# Reshaping a nanobody's interface with YbeY

The target was endoribonuclease YbeY from Bacillota, a member of a bacterial enzyme family involved in ribosomal RNA maturation. The site spanned several strands and their neighbouring helices and loops, with a mixture of hydrophobic, polar and charged side chains.

Target sequence: MNILFDNRQNEIEIDENIIELIKKSILEVIKSEKLDENIMVSVSFVDDEEIQELNKNFRGVDSSTDVLSFPIDDEFQIEERILGDVVINTKRVIEQAQEFRHSNEREMSYLTVHSVLHLLGYDHIEEEDRLIMRSKEKIIMDNLKIYR

Starting nanobody (VHH) sequence: EVQLLESGGGEVQPGGSLRLSCAASGFISSIKYMSWYRQAPGKQREWVSTIFTDGSTLYAESVKGRFTISRDNAKNTLYLQMSSLRAEDTAVYYCAAGGGFPLLALLQGEDDYDYWGQGTLVTVKP

Modelled complex:
Amino acid sequence: MNILFDNRQNEIEIDENIIELIKKSILEVIKSEKLDENIMVSVSFVDDEEIQELNKNFRGVDSSTDVLSFPIDDEFQIEERILGDVVINTKRVIEQAQEFRHSNEREMSYLTVHSVLHLLGYDHIEEEDRLIMRSKEKIIMDNLKIYR
Amino acid sequence: EVQLLESGGGEVQPGGSLRLSCAASGFISSIKYMSWYRQAPGKQREWVSTIFTDGSTLYAESVKGRFTISRDNAKNTLYLQMSSLRAEDTAVYYCAAGGGFPLLALLQGEDDYDYWGQGTLVTVKP
């Protein structure tokens, strides 16, 4: 498994403990979905302004969000399984961690799990799909021993 | 501003080897990925290989196992070691660099690269 990290913000210090937690979170998603660990994914940490610009440029929505997922199209012909990019808004991590009375690290783990499930093709648009995705998130977070 | 200068192209027999170099100069600290592209006569420019700042590499299927991308950080130089060369490898080879999001660059293609070299010609004789 190869994870590219890219820190573009200074609101949260991205230390070795956070990096290891994110690696474990991604591994747990891959294991729970019974996938081959020969995968590549990137995790970028951005501020509120940068994620708003990404959302505008790539989704046509001029607003901030907590996380963006950019999956790689199946048409891209290479042997490695490239899941895509996870982009985490650290301002929203701080706000949501305070709201839920969790650490920033725990909130990052949740957003990572959520985003990787999106890269794998799960969504939450329809109620039935949302229930399925929430169930998988709960199982994965329980396996990580991370409770919200 | 970053400047990229390719070298190492030339003529080679089928099955032969060449090493391409791309010297980077200027404000290179903002670069997140560097790539090789190639353009055969009459064809669109195509992606060959990418190296990221952590040393991770990706290869187009057509060159995997034959080409090796690498970077010398002390010299700020990108390399493409080409071996087992074939006639279809004949092209102008371009060095490119960008500072965008690592894997999103693969989706955007040429548009996500901020800097390009002038190219170096590789000819594989029949």

All structures and binding outcomes here were computer predictions, not measurements. Residues are numbered sequentially along each chain, without an antibody numbering scheme, and CDR1 to CDR3 are the nanobody's variable loops. Every mutant was made from the best nanobody so far, the incumbent, and compared with it.

## 1. Pro102→Tyr and Leu103→Thr

In CDR3, Pro102 rested on target Leu4. Leu103 lay against target Leu4, Met40, Val41, Ser42, Ile82 and Gly84 and made a backbone hydrogen bond to Asp85.

The predicted effect was neutral, and the starting design remained the incumbent. In a shifted pose, Tyr102 only grazed target Leu4 and Asp6, while Thr103 met Phe70 and Asp85. Binder Leu104 took over target Val41 and Ser42, perhaps compensating for the lost leucine.

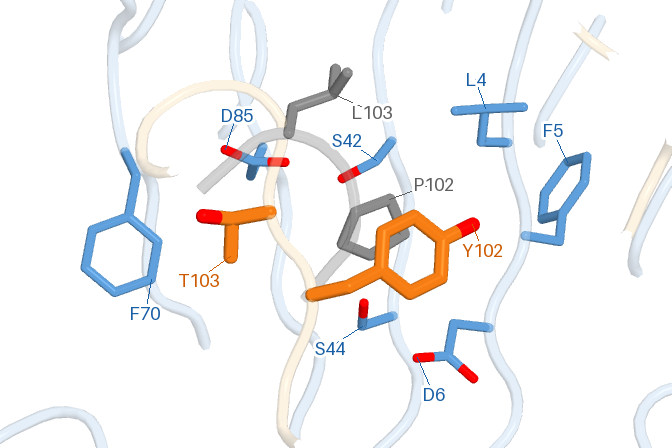
Leu103→Thr and Pro102→Tyr, with old side chains gray, new ones orange, and target residues including Leu4, Asp6, Phe70 and Asp85 blue. Only one of the repeated predictions is pictured each time, with dashes for its possible hydrogen bonds; only those that persist from model to model count as bonds in the text.

## 2. Phe52→Glu and Pro102→Lys

Phe52 in CDR2 and Pro102 in CDR3 both leaned on target Leu4.

This pair had a negative predicted effect and was dropped. No reliable pose emerged. Charged groups probably made poor partners for a leucine, although either substitution could have been responsible.

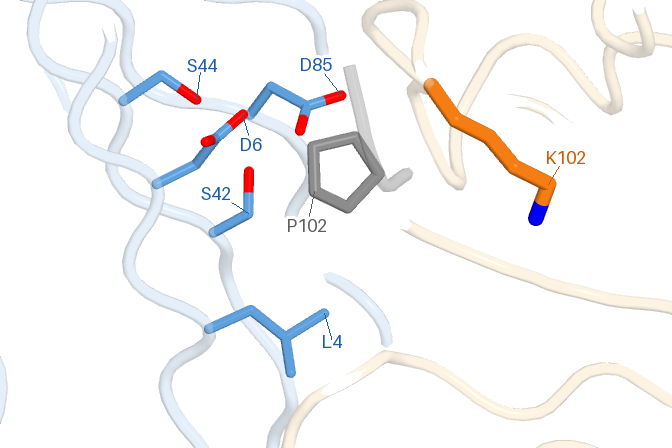
Pro102→Lys, overlaid on the incumbent's pose, with target Leu4, Asp6, Ser42 and Asp85.

## 3. Asp111→Glu

Asp111 in CDR3 had no consistent contact with the target.

Lengthening it was predicted to be neutral, so the incumbent stayed. Glu111 found no steady partner either, though framework Glu61 gained a contact with target Gln77. Keeping the same charge away from the interface probably changed little.

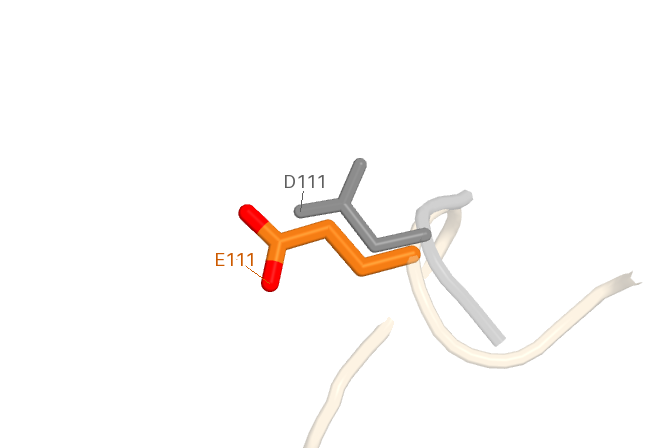
Asp111→Glu, with no target residue near enough to draw.

## 4. Tyr59→His and Pro102→Leu

Tyr59 in CDR2 only brushed target Ile78, while Pro102 sat against target Leu4.

The predicted effect was positive, and this mutant became the incumbent. His59 stayed at the margin, but Leu102 reached target Phe58, Phe70 and Asp85. Among other adjustments, binder Leu107 met target Ile82, and binder Gly100 lost its backbone hydrogen bond to target Arg8. Leucine's reach toward two aromatic rings was a plausible source of the gain, but neither substitution was tested alone.

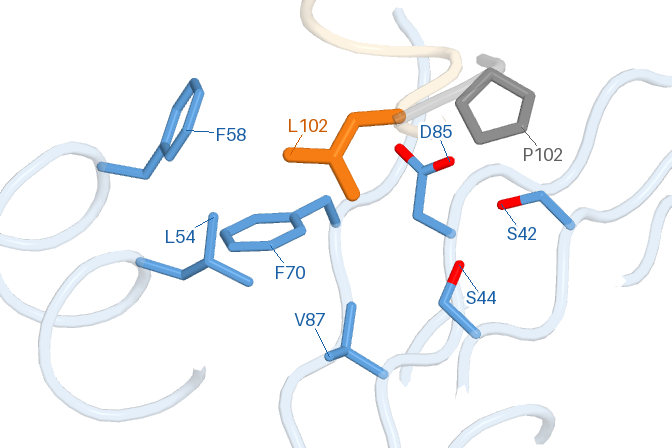
Pro102→Leu among target Leu54, Phe58, Phe70 and Asp85.

## 5. Leu58→Gly

Leu58 in CDR2 covered target Met40 and Ile82.

A strongly negative predicted effect ruled this mutant out, and it could not be placed on the target with confidence. Removing the side chain probably uncovered a hydrophobic patch and may also have loosened the binder's backbone.

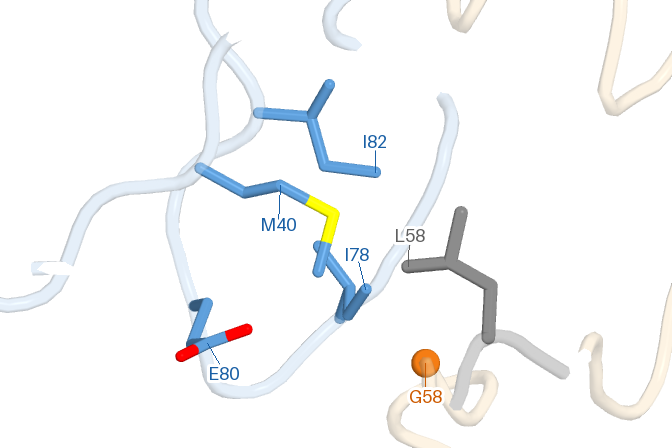
Leu58→Gly beside target Met40, Ile78, Glu80 and Ile82.

## 6. Phe101→Met

The ring of Phe101 in CDR3 touched target Asp6, Arg8, Ser44 and Leu54.

Methionine had a positive predicted effect and was carried forward. It contacted target Arg8, Leu54 and Phe70, and binder Gly100 regained its backbone bond to Arg8. Binder Leu102 traded target Phe58 and Asp85 for Leu4. A flexible hydrophobic chain may have let the loop settle more comfortably than a rigid ring did.

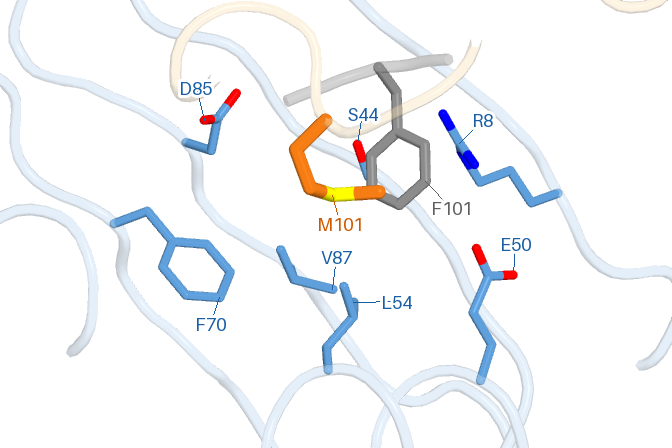
Phe101→Met with target Arg8, Ser44, Leu54 and Phe70.

## 7. Leu107→Lys

Leu107 in CDR3 lay against target Ile72.

The predicted effect was positive, making this the new incumbent. Lys107 only skimmed target Pro71 and Ile72, while binder Met101 gained a contact with target Val87. These contacts did not clearly explain the gain. Lysine may have suited a partly exposed position near target Asp73, although no salt bridge appeared.

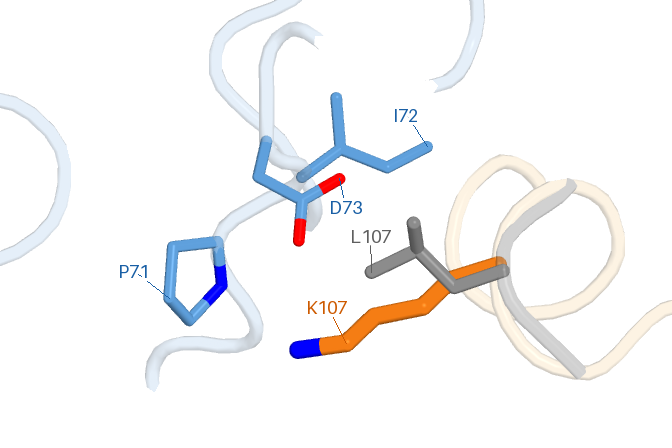
Leu107→Lys next to target Pro71, Ile72 and Asp73.

## 8. Leu106→Pro

Leu106 in CDR3 pressed against the ring of target Phe76.

With proline, the predicted effect was strongly negative, and the incumbent was kept. There was no dependable pose to inspect. Proline has a shorter reach and restricts the backbone, so it could have disturbed both the contact and the loop's shape.

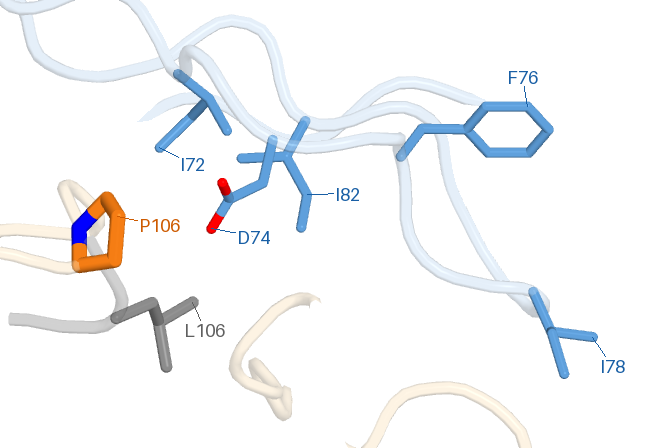
Leu106→Pro with target Ile72, Phe76, Ile78 and Ile82.

## 9. His59→Tyr and Leu102→Pro

These substitutions restored two starting residues. In the incumbent, His59 hardly reached target Ile78, and Leu102 by now contacted target Leu4, Asp6 and Ser42.

The reversal was negative in its predicted effect and was not kept. Tyr59 remained peripheral, and Pro102 retained only target Leu4. This again suggested that leucine's broader reach mattered, although the two positions had once more changed together.

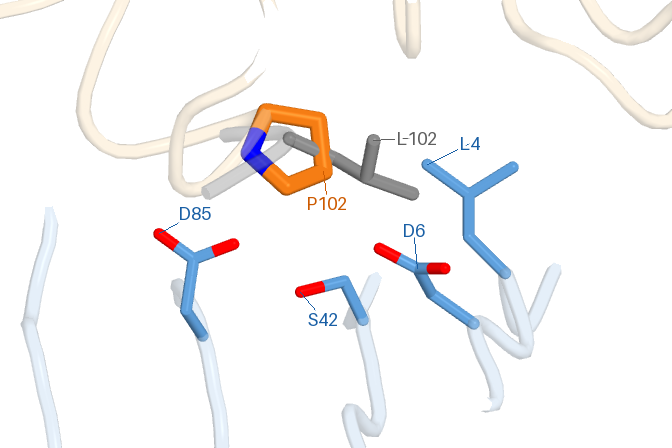
Leu102→Pro facing target Leu4, Asp6, Ser42 and Asp85.

## 10. Ser56→Pro

Ser56 in CDR2 formed a hydrogen bond with target Asn2.

The predicted effect was negative, so serine stayed. Pro56 touched target Leu4 but gave up the hydrogen bond. The new nonpolar contact apparently did not repay that loss, or the added constraint on the backbone.

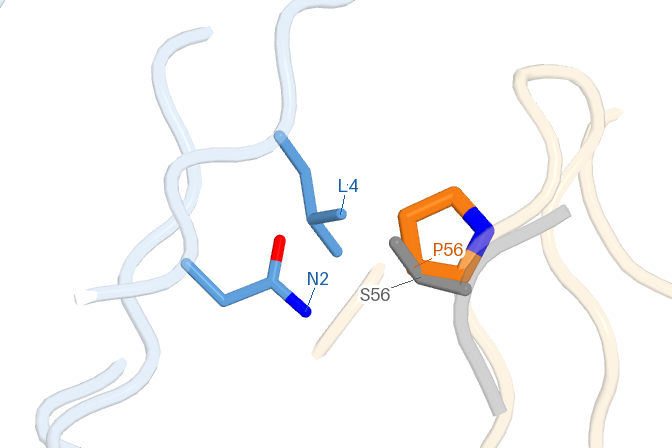
Ser56→Pro beside target Asn2 and Leu4.

## 11. Gly99→Tyr and Leu103→Met

Gly99 in CDR3 made a backbone hydrogen bond to target Arg8. Leu103 nestled among target Met40, Val41, Ser42, Ile82 and Gly84, with a backbone bond to Asp85.

Together the substitutions had a large negative predicted effect and were discarded. Both backbone bonds survived. Met103 lost target Val41 but added Leu4, Ile72 and Asp85 to its packing, while binder Leu102 lost target Asp6. The contacts did not explain so large a drop, a reminder that touching more residues need not mean fitting better.

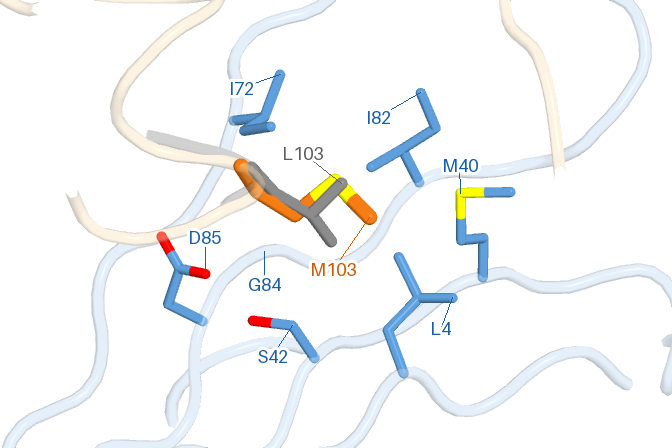
Leu103→Met among target Leu4, Met40, Ser42, Ile72 and Ile82.

## 12. Met101→Trp and Leu104→Phe

Met101 touched target Arg8, Ser44, Leu54 and Val87. Further along CDR3, Leu104 lay against target Phe58 and Phe70 and made a backbone bond to Asp85.

The predicted effect was sharply negative, leaving the incumbent in place. The pose moved: Trp101 contacted target Arg8, Val46, Glu50 and Leu54, and Phe104 occupied much of the patch previously held by binder Leu103. Binder Gly99 lost its bond to target Arg8. One or both rings were probably too bulky for the original arrangement.

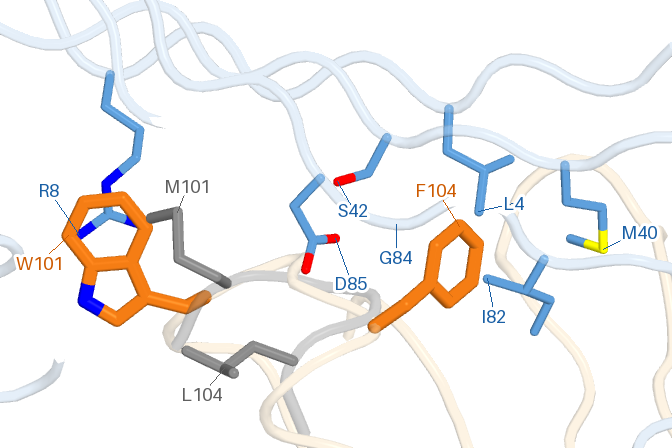
Leu104→Phe and Met101→Trp with target Leu4, Arg8, Met40, Ile82 and Asp85.

## 13. Gly99→Lys

Gly99 engaged target Arg8 through a backbone hydrogen bond.

Lysine's predicted effect was neutral, and glycine was retained. Lys99 kept the bond and added no contacts, suggesting that its side chain pointed away from the target. Tyrosine had also preserved this bond, which evidently did not require glycine.

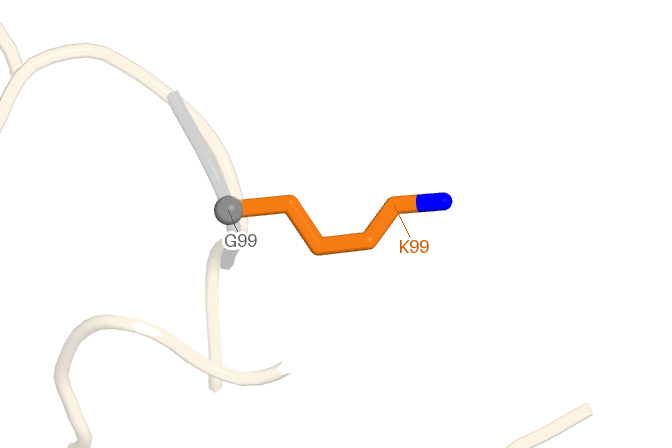
Gly99→Lys, with no target residue close enough to show.

## 14. Lys32→Arg and Leu102→Lys

Lys32 in CDR1 lay against target Asp6 and formed a salt bridge with it. Leu102 touched the same aspartate, along with target Leu4 and Ser42.

This mutant was rejected for a strongly negative predicted effect, and it gave no trustworthy pose. Both mutants containing Lys102 had now fared poorly, hinting at a cost for partly burying a charge there. Neither isolated that substitution, however, and the larger Arg32 might have fitted badly too.

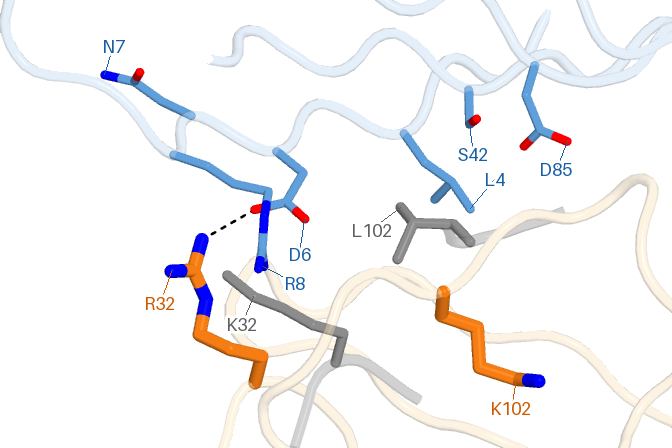
Lys32→Arg and Leu102→Lys near target Leu4, Asp6, Arg8 and Ser42.

## 15. Phe52→Leu

The ring of Phe52 in CDR2 rested on target Leu4.

The predicted effect was large and negative, so phenylalanine stayed. The mutant's placement was too uncertain to assign contacts. Because leucine is also hydrophobic, the ring's size or flat shape probably mattered, either against the target or as support for the binder's own loops.

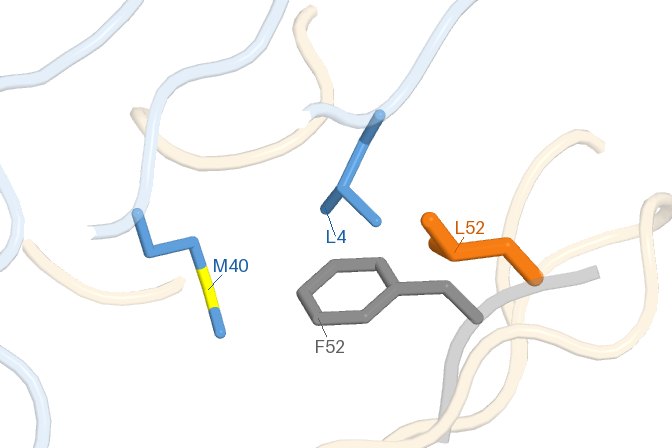
Phe52→Leu opposite target Leu4 and Met40.

## 16. Leu103→Lys and Leu106→Val

Leu103 filled the patch around target Met40, Val41 and Ile82, while Leu106 contacted target Phe76.

A strongly negative predicted effect meant that neither substitution was kept. The pose shifted, leaving Lys103 only grazing target Asp85 and Val106 without a steady partner. Binder Leu104 left target Phe58 for Met40, Val41 and Ser42. The largely nonpolar patch probably disfavored lysine, and valine may have been too short to reach target Phe76.

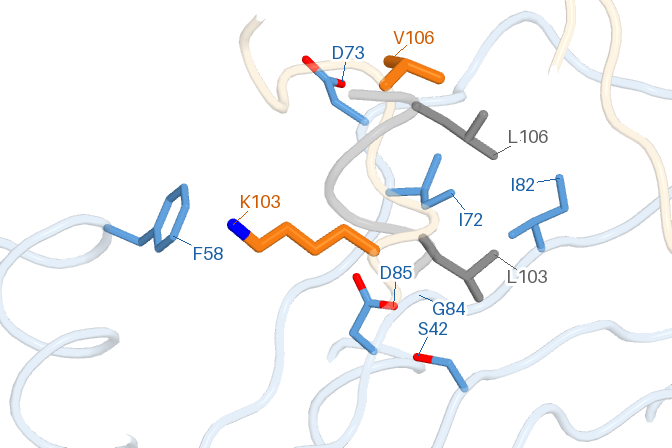
Leu103→Lys and Leu106→Val with target Ser42, Phe58, Ile72, Ile82 and Asp85.

## 17. Leu104→Ile

Leu104 contacted target Phe58 and Phe70 and made a backbone hydrogen bond to Asp85.

Swapping it for its isomer had a negative predicted effect, and the incumbent stood. Ile104 kept the same partners, but binder Leu102 lost target Asp6. Isoleucine branches closer to the backbone, which may have nudged the loop out of its preferred fit.

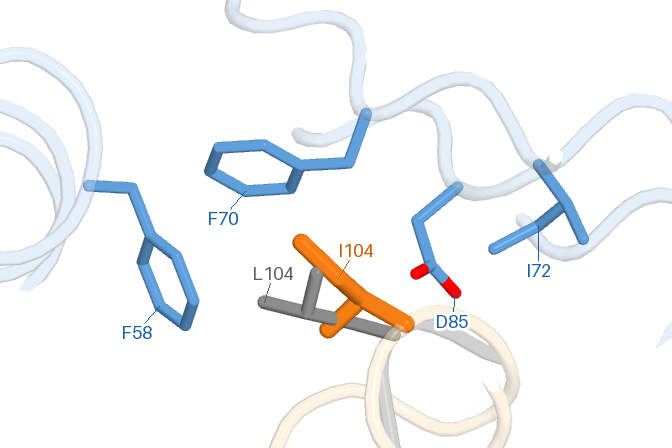
Leu104→Ile beside target Phe58, Phe70, Ile72 and Asp85.

## The resulting design and what the target favored

The best design overall was mutant 7, which carried Tyr59→His, Phe101→Met, Pro102→Leu and Leu107→Lys. Its predicted binding was far better than that of the start, with moderate confidence in the modelled interface.

Final sequence: EVQLLESGGGEVQPGGSLRLSCAASGFISSIKYMSWYRQAPGKQREWVSTIFTDGSTLHAESVKGRFTISRDNAKNTLYLQMSSLRAEDTAVYYCAAGGGMLLLALKQGEDDYDYWGQGTLVTVKP

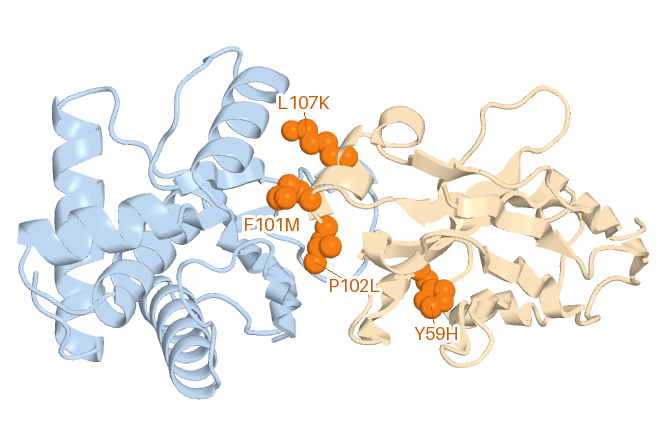
The final complex, with the target pale blue, the binder pale orange, and side chains that differ from the start as orange spheres.

The predictions favored a hydrophobic but non-aromatic stretch at the centre of CDR3. Flexible Met101 suited target Leu54 and Val87, Leu103 covered the patch around target Met40 and Ile82, and Leu104 and Leu106 met the target's phenylalanines. Leu102, over target Leu4, was favored in combination with His59. At the rim, binder position 107 did better with lysine than with leucine.

The favored design also kept the ring of Phe52, the hydrophobic side chain of Leu58 and the hydrogen bond of Ser56, while framework Trp47 lay on target Phe76 and Ile78. CDR3 made backbone bonds to target Arg8 and Asp85. Salt bridges, never tested in isolation, joined binder Lys32 to target Asp6 and binder Lys64 to target Glu79 and Glu80.

Within the binder, the predictions argued against shrinking positions 52 or 58, placing proline at 56 or 106, and using isoleucine at 104. Less directly, paired substitutions warned against charge at 52, 102 or 103, larger rings at 101 and 104, and Tyr99 combined with Met103. At the core of this site, they favored side chains that matched the surface in shape as well as in hydrophobicity.